The target was a bacterial regulatory protein, or possibly one domain of it, and the binder was an antibody Fv.

Target sequence: MTIYYVYTTLYCMSPKKKLERTIYNRIRVLRTERDMSRAQLAELVDVNPQTIGALERGDHSPSLDLALRICDVFNLPIEAIFSRIPFTPLTAASLTQGA

Starting Fv: VH: DVQLQESGPGLVKPSQSLSLTCTVTGYSISSSVLWNWIRQFPGNELEWMGYILNGRIIRYNPSLKSRISITRDTSKNQFFLQLNPVTTEDTATYYCARALGKTFLFDYWGQGTLVTVSA VL: DIKMTQSPSLMSASPGEKVTMTCSASSSVDFFYWYQQKPRSSPKPWIYLASNLASGVPARFSGSGSGTSYSLTISSMEAEDAATYYCQQLKDRLFTFGAGTKLEIK

Modelled complex:
Amino acid sequence: MTIYYVYTTLYCMSPKKKLERTIYNRIRVLRTERDMSRAQLAELVDVNPQTIGALERGDHSPSLDLALRICDVFNLPIEAIFSRIPFTPLTAASLTQGA
Amino acid sequence: DVQLQESGPGLVKPSQSLSLTCTVTGYSISSSVLWNWIRQFPGNELEWMGYILNGRIIRYNPSLKSRISITRDTSKNQFFLQLNPVTTEDTATYYCARALGKTFLFDYWGQGTLVTVSA
Amino acid sequence: DIKMTQSPSLMSASPGEKVTMTCSASSSVDFFYWYQQKPRSSPKPWIYLASNLASGVPARFSGSGSGTSYSLTISSMEAEDAATYYCQQLKDRLFTFGAGTKLEIK
Repeated sequence: MTIYYVYTTLYCMSPKKKLERTIYNRIRVLRTERDMSRAQLAELVDVNPQTIGALERGDHSPSLDLALRICDVFNLPIEAIFSRIPFTPLTAASLTQGA
Repeated sequence: DVQLQESGPGLVKPSQSLSLTCTVTGYSISSSVLWNWIRQFPGNELEWMGYILNGRIIRYNPSLKSRISITRDTSKNQFFLQLNPVTTEDTATYYCARALGKTFLFDYWGQGTLVTVSA
Repeated sequence: DIKMTQSPSLMSASPGEKVTMTCSASSSVDFFYWYQQKPRSSPKPWIYLASNLASGVPARFSGSGSGTSYSLTISSMEAEDAATYYCQQLKDRLFTFGAGTKLEIK
């Protein structure tokens, strides 16, 4: 049973890695600027509010389809909301120039 | 001020298509808000029919989903309802209405247009 | 589908009377609203998110409730309050209206 224990050990010994965000987002900023709750955004993009919270914390990346629906709600191009580079703090007026 | 105005034929025969236009003035239809169709039957019962958001997010009342289409034309600042086929039970006053994503409140309504479906 | 039941369907009140009408849902809803409609007019936004007054609504109006049970209250009836009031819910991308409560002035 050496092979079985090795495979079981590998699956059970998931590395204690901090989940790292490779994609930054502005969902929380854009949502709160518009006075939207997570429940209201979730209703528009057809997910649970917990999913919005997880995206905002960086616990999960959205599917491309969900990311595009979020872009549709905010009426912004995808690069205004999602980036591989951390966002610079900007005013709300600066965000509208990216369209 | 924001104004919505319904237009279209007031009389449609059964089995044909109902087509209505909502013309929006004082506000861009390209904005991130919900553009809705709502109807009121002769007994005053209200029914939400559907909305379009930014041309890409479209939601329909499940009771209508096989018969309803909502579209828009941003160059004319208009959005449209198509209901096909219709029966006499589709006789109603048809409203277009706006809702903001932060409240989902229907805050602006058109004046309504009566559509009668009869042979 | 969530069914909205408004009660009573018809009521009358004298000027100065407190008015309460109710709306119940067949199951819990996420967002809740009231609309006022007068004859030959489109519905007007009245109360949003259960308890917030829409713009221009007199302070004598209030809304309350949660889950499956909601109410609209007028602390002191005025003649201009005679109208039909519709409740409306939103859950899972479906907006559903109640059948309305018609309020008449005595």

The site comprised helical residues Arg34, Ala39, Gln40, Glu43, Leu44, Pro49, Arg69, Asp72 and Val73, and loop residues Asp35, Met36, Asp46 and Asn75. Below, antibody residues carry VH or VL and are numbered sequentially along each chain; unprefixed residues are the target's. All structures and binding effects were computed and would need confirming by experiment.

## Variant 1

The VH S30L/G101R variant was predicted to bring neither gain nor loss, so the starting design remained the current lead. VH Leu30 lost the serine's backbone hydrogen bond to Asn75. VH Arg101 reached Met36 and Leu44, which the glycine had only grazed, and hydrogen-bonded to the Val73 backbone, but brought its positive charge near Arg34. These effects may have cancelled.

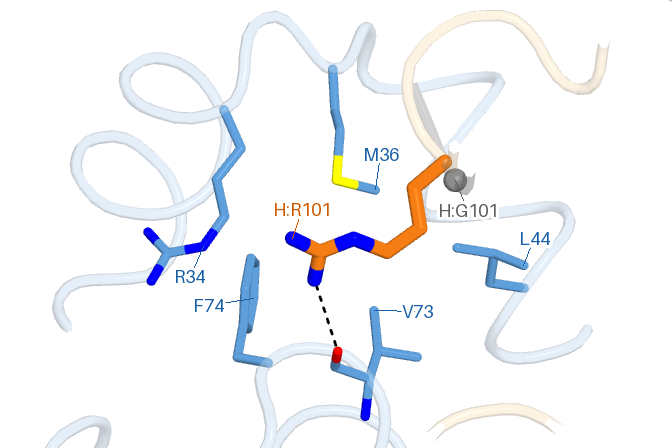
VH G101R beside Arg34, Met36, Leu44 and Val73, with the old side chain gray, the new one orange and target residues blue. In every panel, a dashed line is a polar contact in that particular model; the discussion ignores those that don't recur across predictions.

## Variant 2

Against the current lead, VH N54D/VL D92V was predicted to bind far more weakly. VH Asn54 had hydrogen-bonded to the Asp72 backbone and rested against Asn75, while VL Asp92 had hardly met Glu43. The variant had no reliable pose. A new negative charge beside Asp72 was a plausible cause, though neither mutation was tested alone.

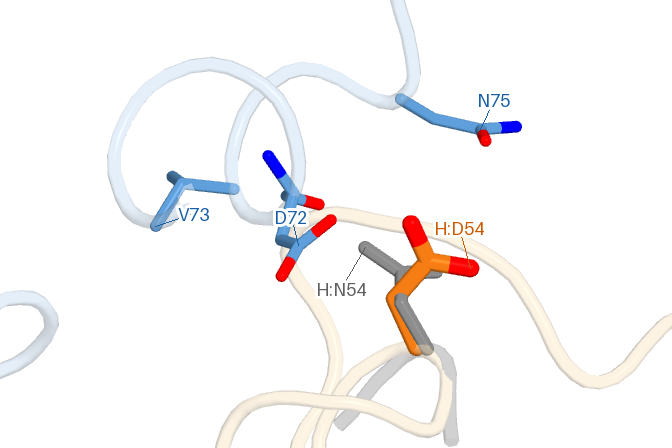
VH N54D with Asp72, Val73 and Asn75.

## Variant 3

With VH S32A/VL L90F, the complex was expected to be much less stable. Lacking a hydroxyl, VH Ala32 lost the serine's hydrogen bond to the Val73 backbone. VL Phe90 lay against Glu43 as the leucine had, but VL Phe31 lost that contact, perhaps crowded by the new ring.

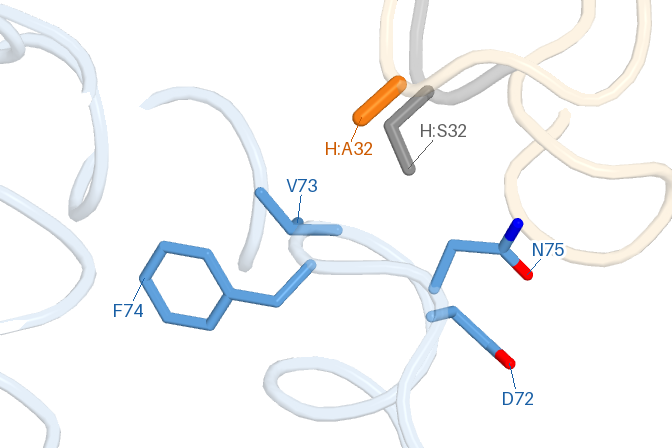
VH S32A with Asp72, Val73 and Asn75.

## Variant 4

VL L90H was flagged as probably looser than the current lead. VL His90 kept the leucine's contact with Glu43 and added a hydrogen bond to it, but VL Phe31 came away from Ala39 and Glu43. The bond apparently did not repay that lost packing.

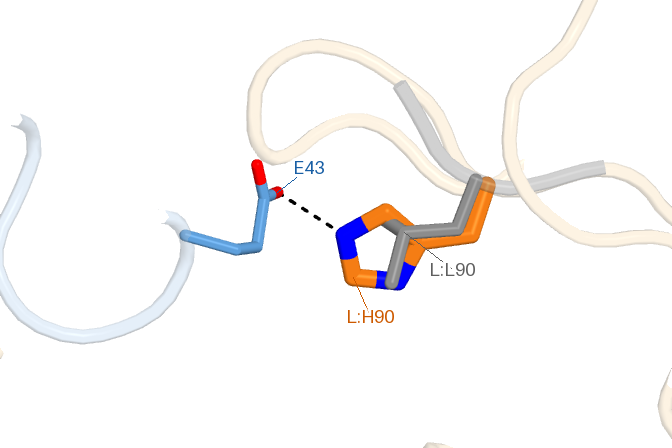
VL L90H with Glu43.

## Variant 5

The model suggested that VH R59K left affinity far lower than before. VH Arg59 had hydrogen-bonded to the Leu44 backbone, despite sitting near the like-charged Arg69. With lysine, no dependable complex emerged. Since the charge was preserved, arginine's reach and broad hydrogen-bonding group were probably what mattered.

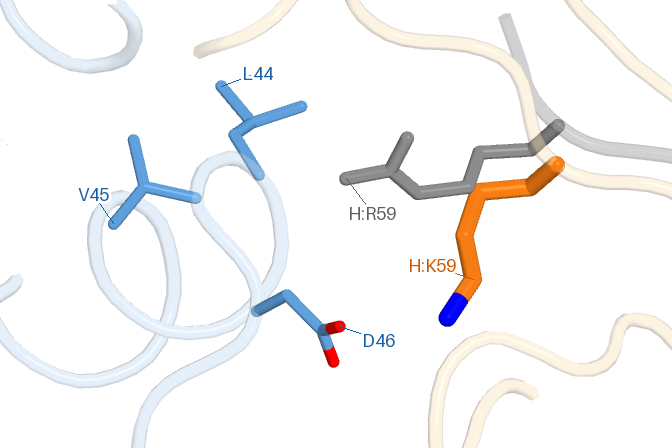
VH R59K with Leu44, Val45 and Asp46.

## Variant 6

The VH L53W/VL L90I variant was dropped, with much worse predicted binding. VH Leu53 had sat against Val73 and VL Leu90 against Glu43, and the variant could not be placed with confidence. Tryptophan may have been too large, although isoleucine's branching could also have contributed.

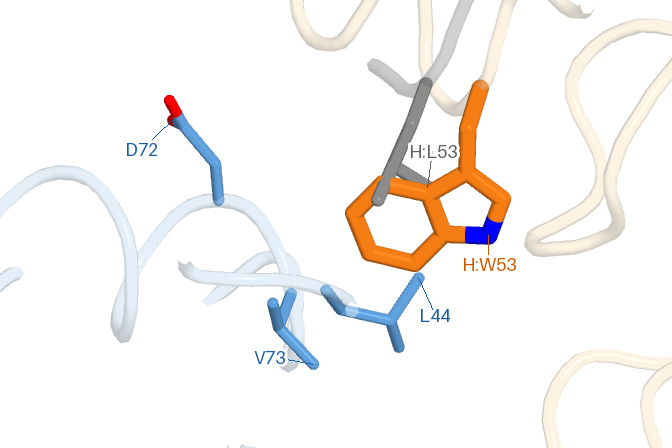
VH L53W with Leu44, Asp72 and Val73.

## Variant 7

Compared with the current lead, VH S32N was predicted to bind more weakly. VH Asn32 preserved the serine's hydrogen bond to the Val73 backbone, while VH Arg56 gained a bond to Asn75 and VH Ile57 reached Val73. The contacts did not explain the decline.

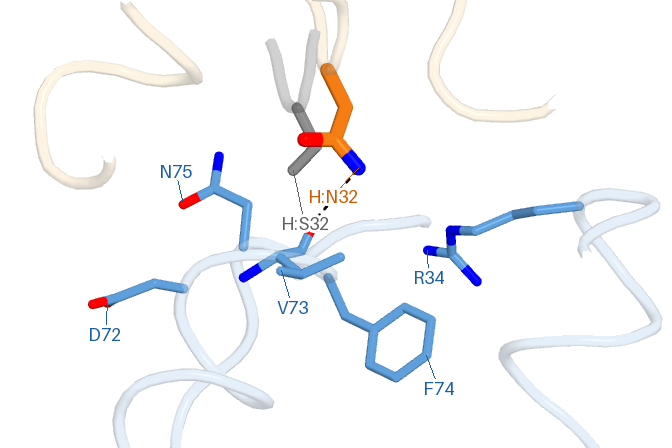
VH S32N with Asp72, Val73 and Asn75.

## Variant 8

Once the binder acquired VH R59K/F104L, the modelled complex was far less stable. VH Phe104 had spread across Gln40, Glu43 and Leu44, and VH Arg59 had bonded to the Leu44 backbone. No convincing pose remained. VH R59K had done the same alone, so the leucine's effect could not be judged.

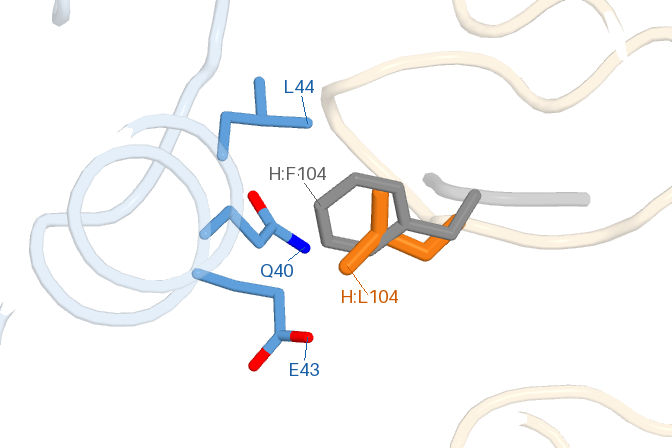
VH F104L with Gln40, Glu43 and Leu44.

## Variant 9

VL R93M was flagged as probably much looser than the current lead. VL Arg93 had formed a salt bridge with Asp46, packed against it and made a backbone hydrogen bond to Glu43. Neutral methionine could not pair with the carboxylate, which likely explained why this variant found no settled pose.

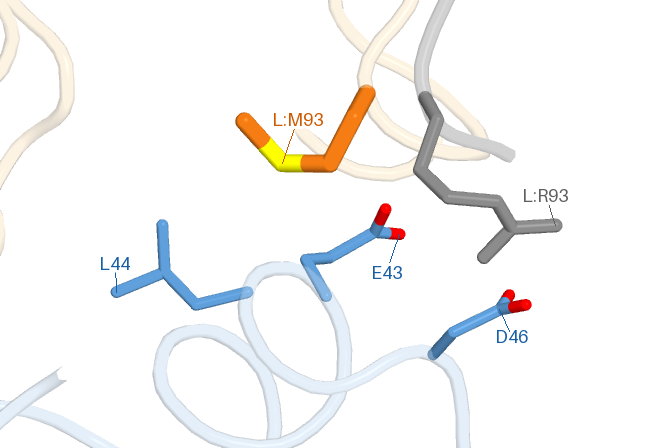
VL R93M with Glu43, Leu44 and Asp46.

## Variant 10

According to the model, VH N54H/VL D92Y lowered affinity sharply. VH His54 retained the hydrogen bond to the Asp72 backbone and the contact with Asn75, and VL Tyr92 only brushed Glu43, as the aspartate had. These unchanged contacts gave no reason for the fall.

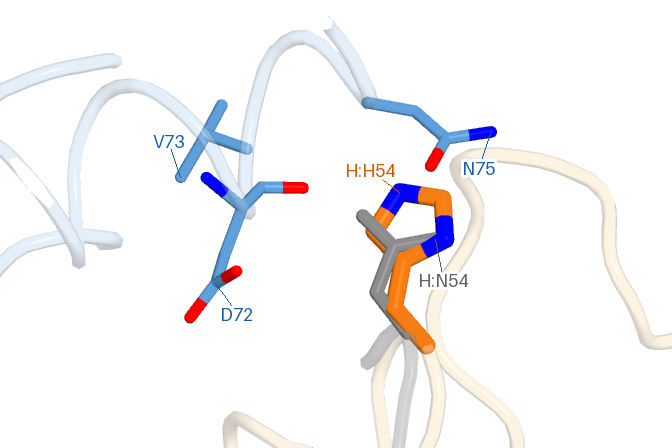
VH N54H with Asp72, Val73 and Asn75.

## Variant 11

The VH L53Y variant was dropped, as it was expected to bind worse. VH Tyr53 kept the leucine's contact with Val73, bonded to that residue's backbone and reached Leu44. However, VH Ser32 lost its bond to Val73, VH Leu34 left Leu44 and VL Phe31 left Glu43. As suspected for tryptophan, a large ring here seemed to displace other contacts.

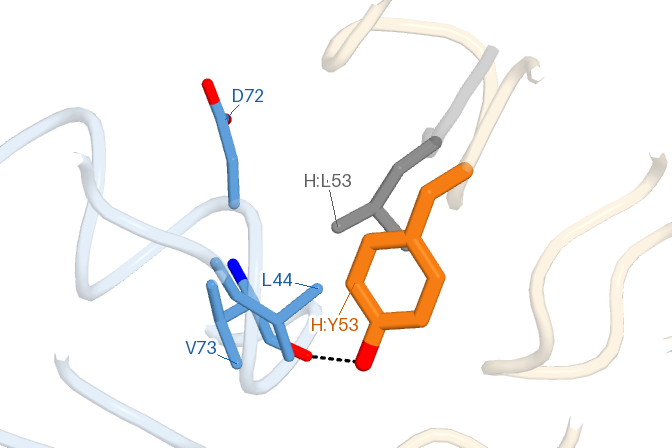
VH L53Y with Leu44, Asp72 and Val73.

## Variant 12

Set against the current lead, VL D92N was predicted to bind more tightly, and it became the new lead. VL Asp92 had scarcely touched Glu43, whereas VL Asn92 made a backbone hydrogen bond to it. Removing a negative charge while keeping the shape probably let the loop settle nearer the glutamate. The earlier valine and tyrosine were also neutral, but each had come with a VH Asn54 mutation.

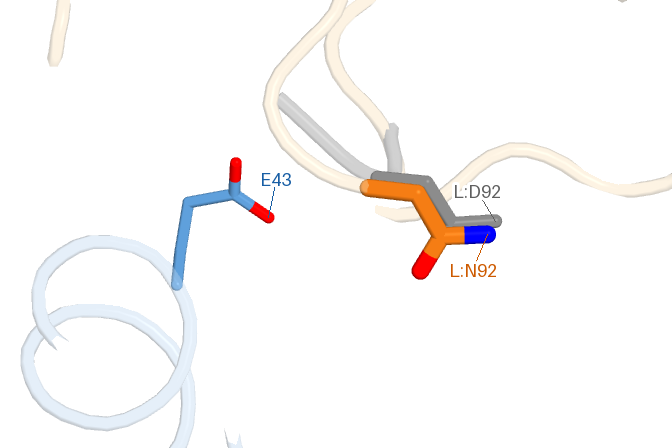
VL D92N with Glu43.

## Variant 13

With VL L90I/R93K added, the complex was expected to be less stable. VL Ile90 still met Glu43, and VL Lys93 reproduced the arginine's contacts, including the Asp46 salt bridge. The newly gained bond from VL Asn92 to Glu43 disappeared, suggesting that one or both mutations had shifted the loop.

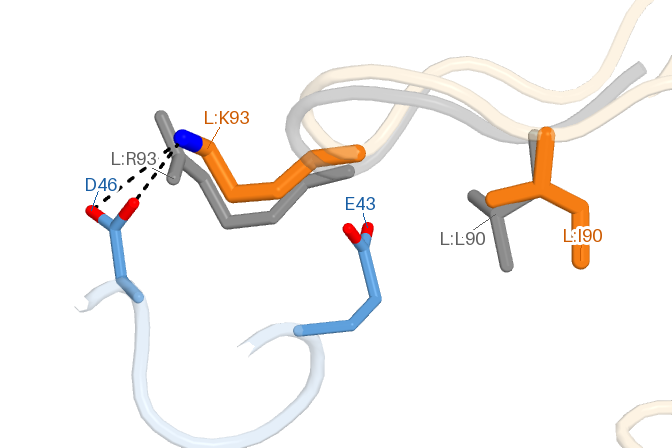
VL L90I/R93K with Glu43 and Asp46.

## Variant 14

VH R56W was flagged as likely to be far looser than the current lead. In that design, VH Arg56 lay against Asp72 and formed a salt bridge with it. VH Trp56 kept only the packing. A bulky, uncharged ring was presumably a poor partner for this acidic residue.

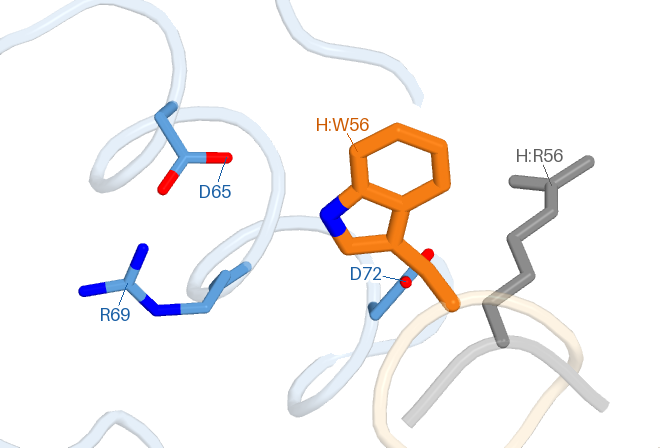
VH R56W with Asp65, Arg69 and Asp72.

## Variant 15

The model suggested that VH R56K/VL D30R left affinity higher than before, and both mutations were carried forward. VL Asp30 had sat near the like-charged Glu43; VL Arg30 removed that pairing and rested on Pro49. VH Lys56 stayed positive and against Asp72, though without the salt bridge. VH Leu53 also reached Leu44, and VH Asn54 bonded to the Val73 backbone. Relief of repulsion was a plausible benefit, but neither mutation could be credited separately.

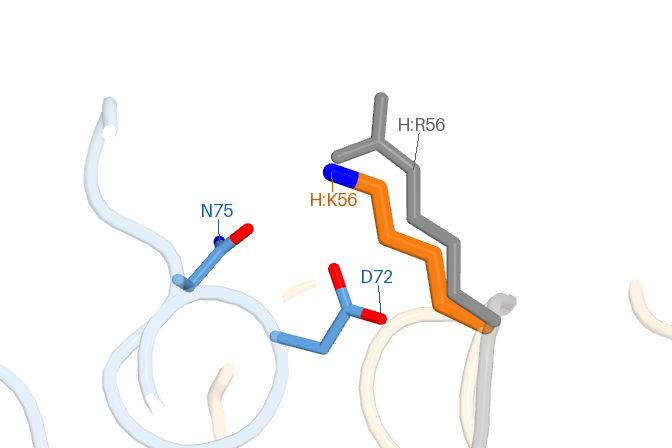
VH R56K with Asp72 and Asn75.

## Variant 16

The VH K56N/VL R30W variant was dropped for far worse predicted binding. VH Asn56 added a hydrogen bond to Asp72, but VL Trp30 lost Pro49 and merely skimmed Glu43. Nearby VH contacts moved from Leu44 and Val73 toward Asn75 and Arg69. Giving up two positive charges on a largely acidic site may have been costly.

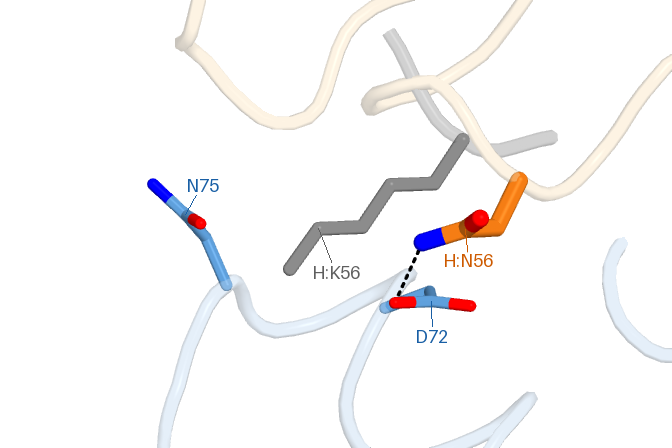
VH K56N with Asp72 and Asn75.

## Variant 17

Relative to the current lead, VH G101L/K102H was predicted to bind more tightly, and it took over as lead. Where glycine had made only glancing contacts, VH Leu101 packed against Met36 and Leu44, although VH Leu34 lost Leu44. VH His102 kept the lysine's Asp35 contact and backbone hydrogen bond to Gln40, and added Met36. Together they probably covered this hydrophobic patch better, without the charge that VH Arg101 had placed near Arg34.

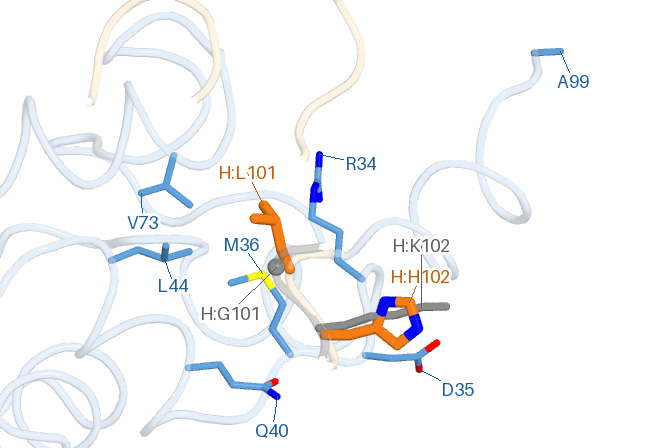
VH G101L/K102H with Arg34, Asp35, Met36, Gln40 and Leu44.

## Variant 18

Given VH R59E/H102L, the complex was expected to be much less stable, and the pair was not kept. VH Arg59 had bonded to the Leu44 backbone, and VH His102 had engaged Asp35, Met36 and Gln40. The variant yielded no trustworthy pose. Glutamate cannot donate arginine's hydrogen bond, and even lysine had been poorly tolerated there, so VH R59E was the likelier cause, though it was not isolated.

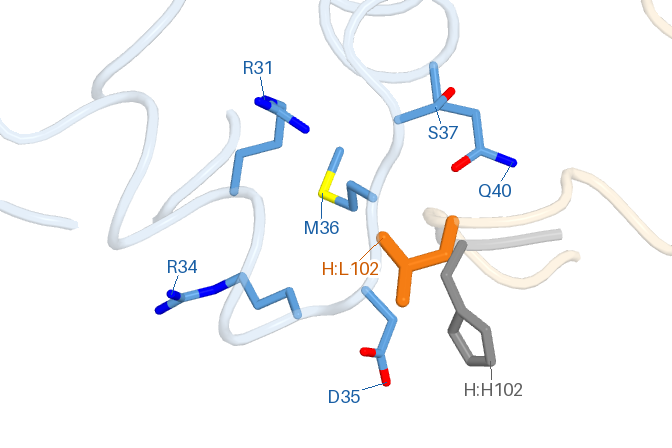
VH H102L, overlaid on the earlier design's pose, with Asp35, Met36 and Gln40.

## The resulting design

Variant 17 was the best overall, combining VH R56K/G101L/K102H with VL D30R/D92N. It was predicted to bind far better than the starting Fv, with a confidently modelled interface.

Final Fv: VH: DVQLQESGPGLVKPSQSLSLTCTVTGYSISSSVLWNWIRQFPGNELEWMGYILNGKIIRYNPSLKSRISITRDTSKNQFFLQLNPVTTEDTATYYCARALLHTFLFDYWGQGTLVTVSA VL: DIKMTQSPSLMSASPGEKVTMTCSASSSVRFFYWYQQKPRSSPKPWIYLASNLASGVPARFSGSGSGTSYSLTISSMEAEDAATYYCQQLKNRLFTFGAGTKLEIK

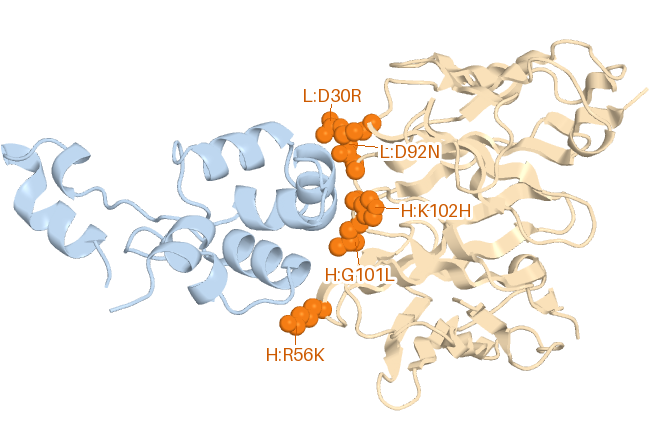
The whole final complex, with the target pale blue, the binder pale orange and side chains that differ from the start as orange spheres.

## What the target wanted

The predictions favored moderately sized hydrophobic side chains over Met36, Leu44 and Val73, supplied by VH Leu53, Ile57 and Leu101, with VH His102 alongside. VH Phe104 and VL Phe31 provided aromatic cover around Gln40 and Glu43, and leucine remained the preferred residue at VL position 90.

Around the acidic residues, they favored positive or neutral polar partners: VL Arg93 at Asp46, VH Lys56 at Asp72, and VL Asn92 and Arg30 in place of aspartates near Glu43. VH Arg59 and Asn54 supplied hydrogen bonds to the target backbone, and every variant that replaced either had much weaker predicted binding. Serine was also preferred at VH position 32, although its bond was not among the final contacts.

The predictions argued against rings at VH positions 53 and 56 or VL position 90, and against removing the positive charges facing Asp46 and Asp72. An extra hydrogen bond was no assurance of improvement, particularly when neighbouring residues lost their packing.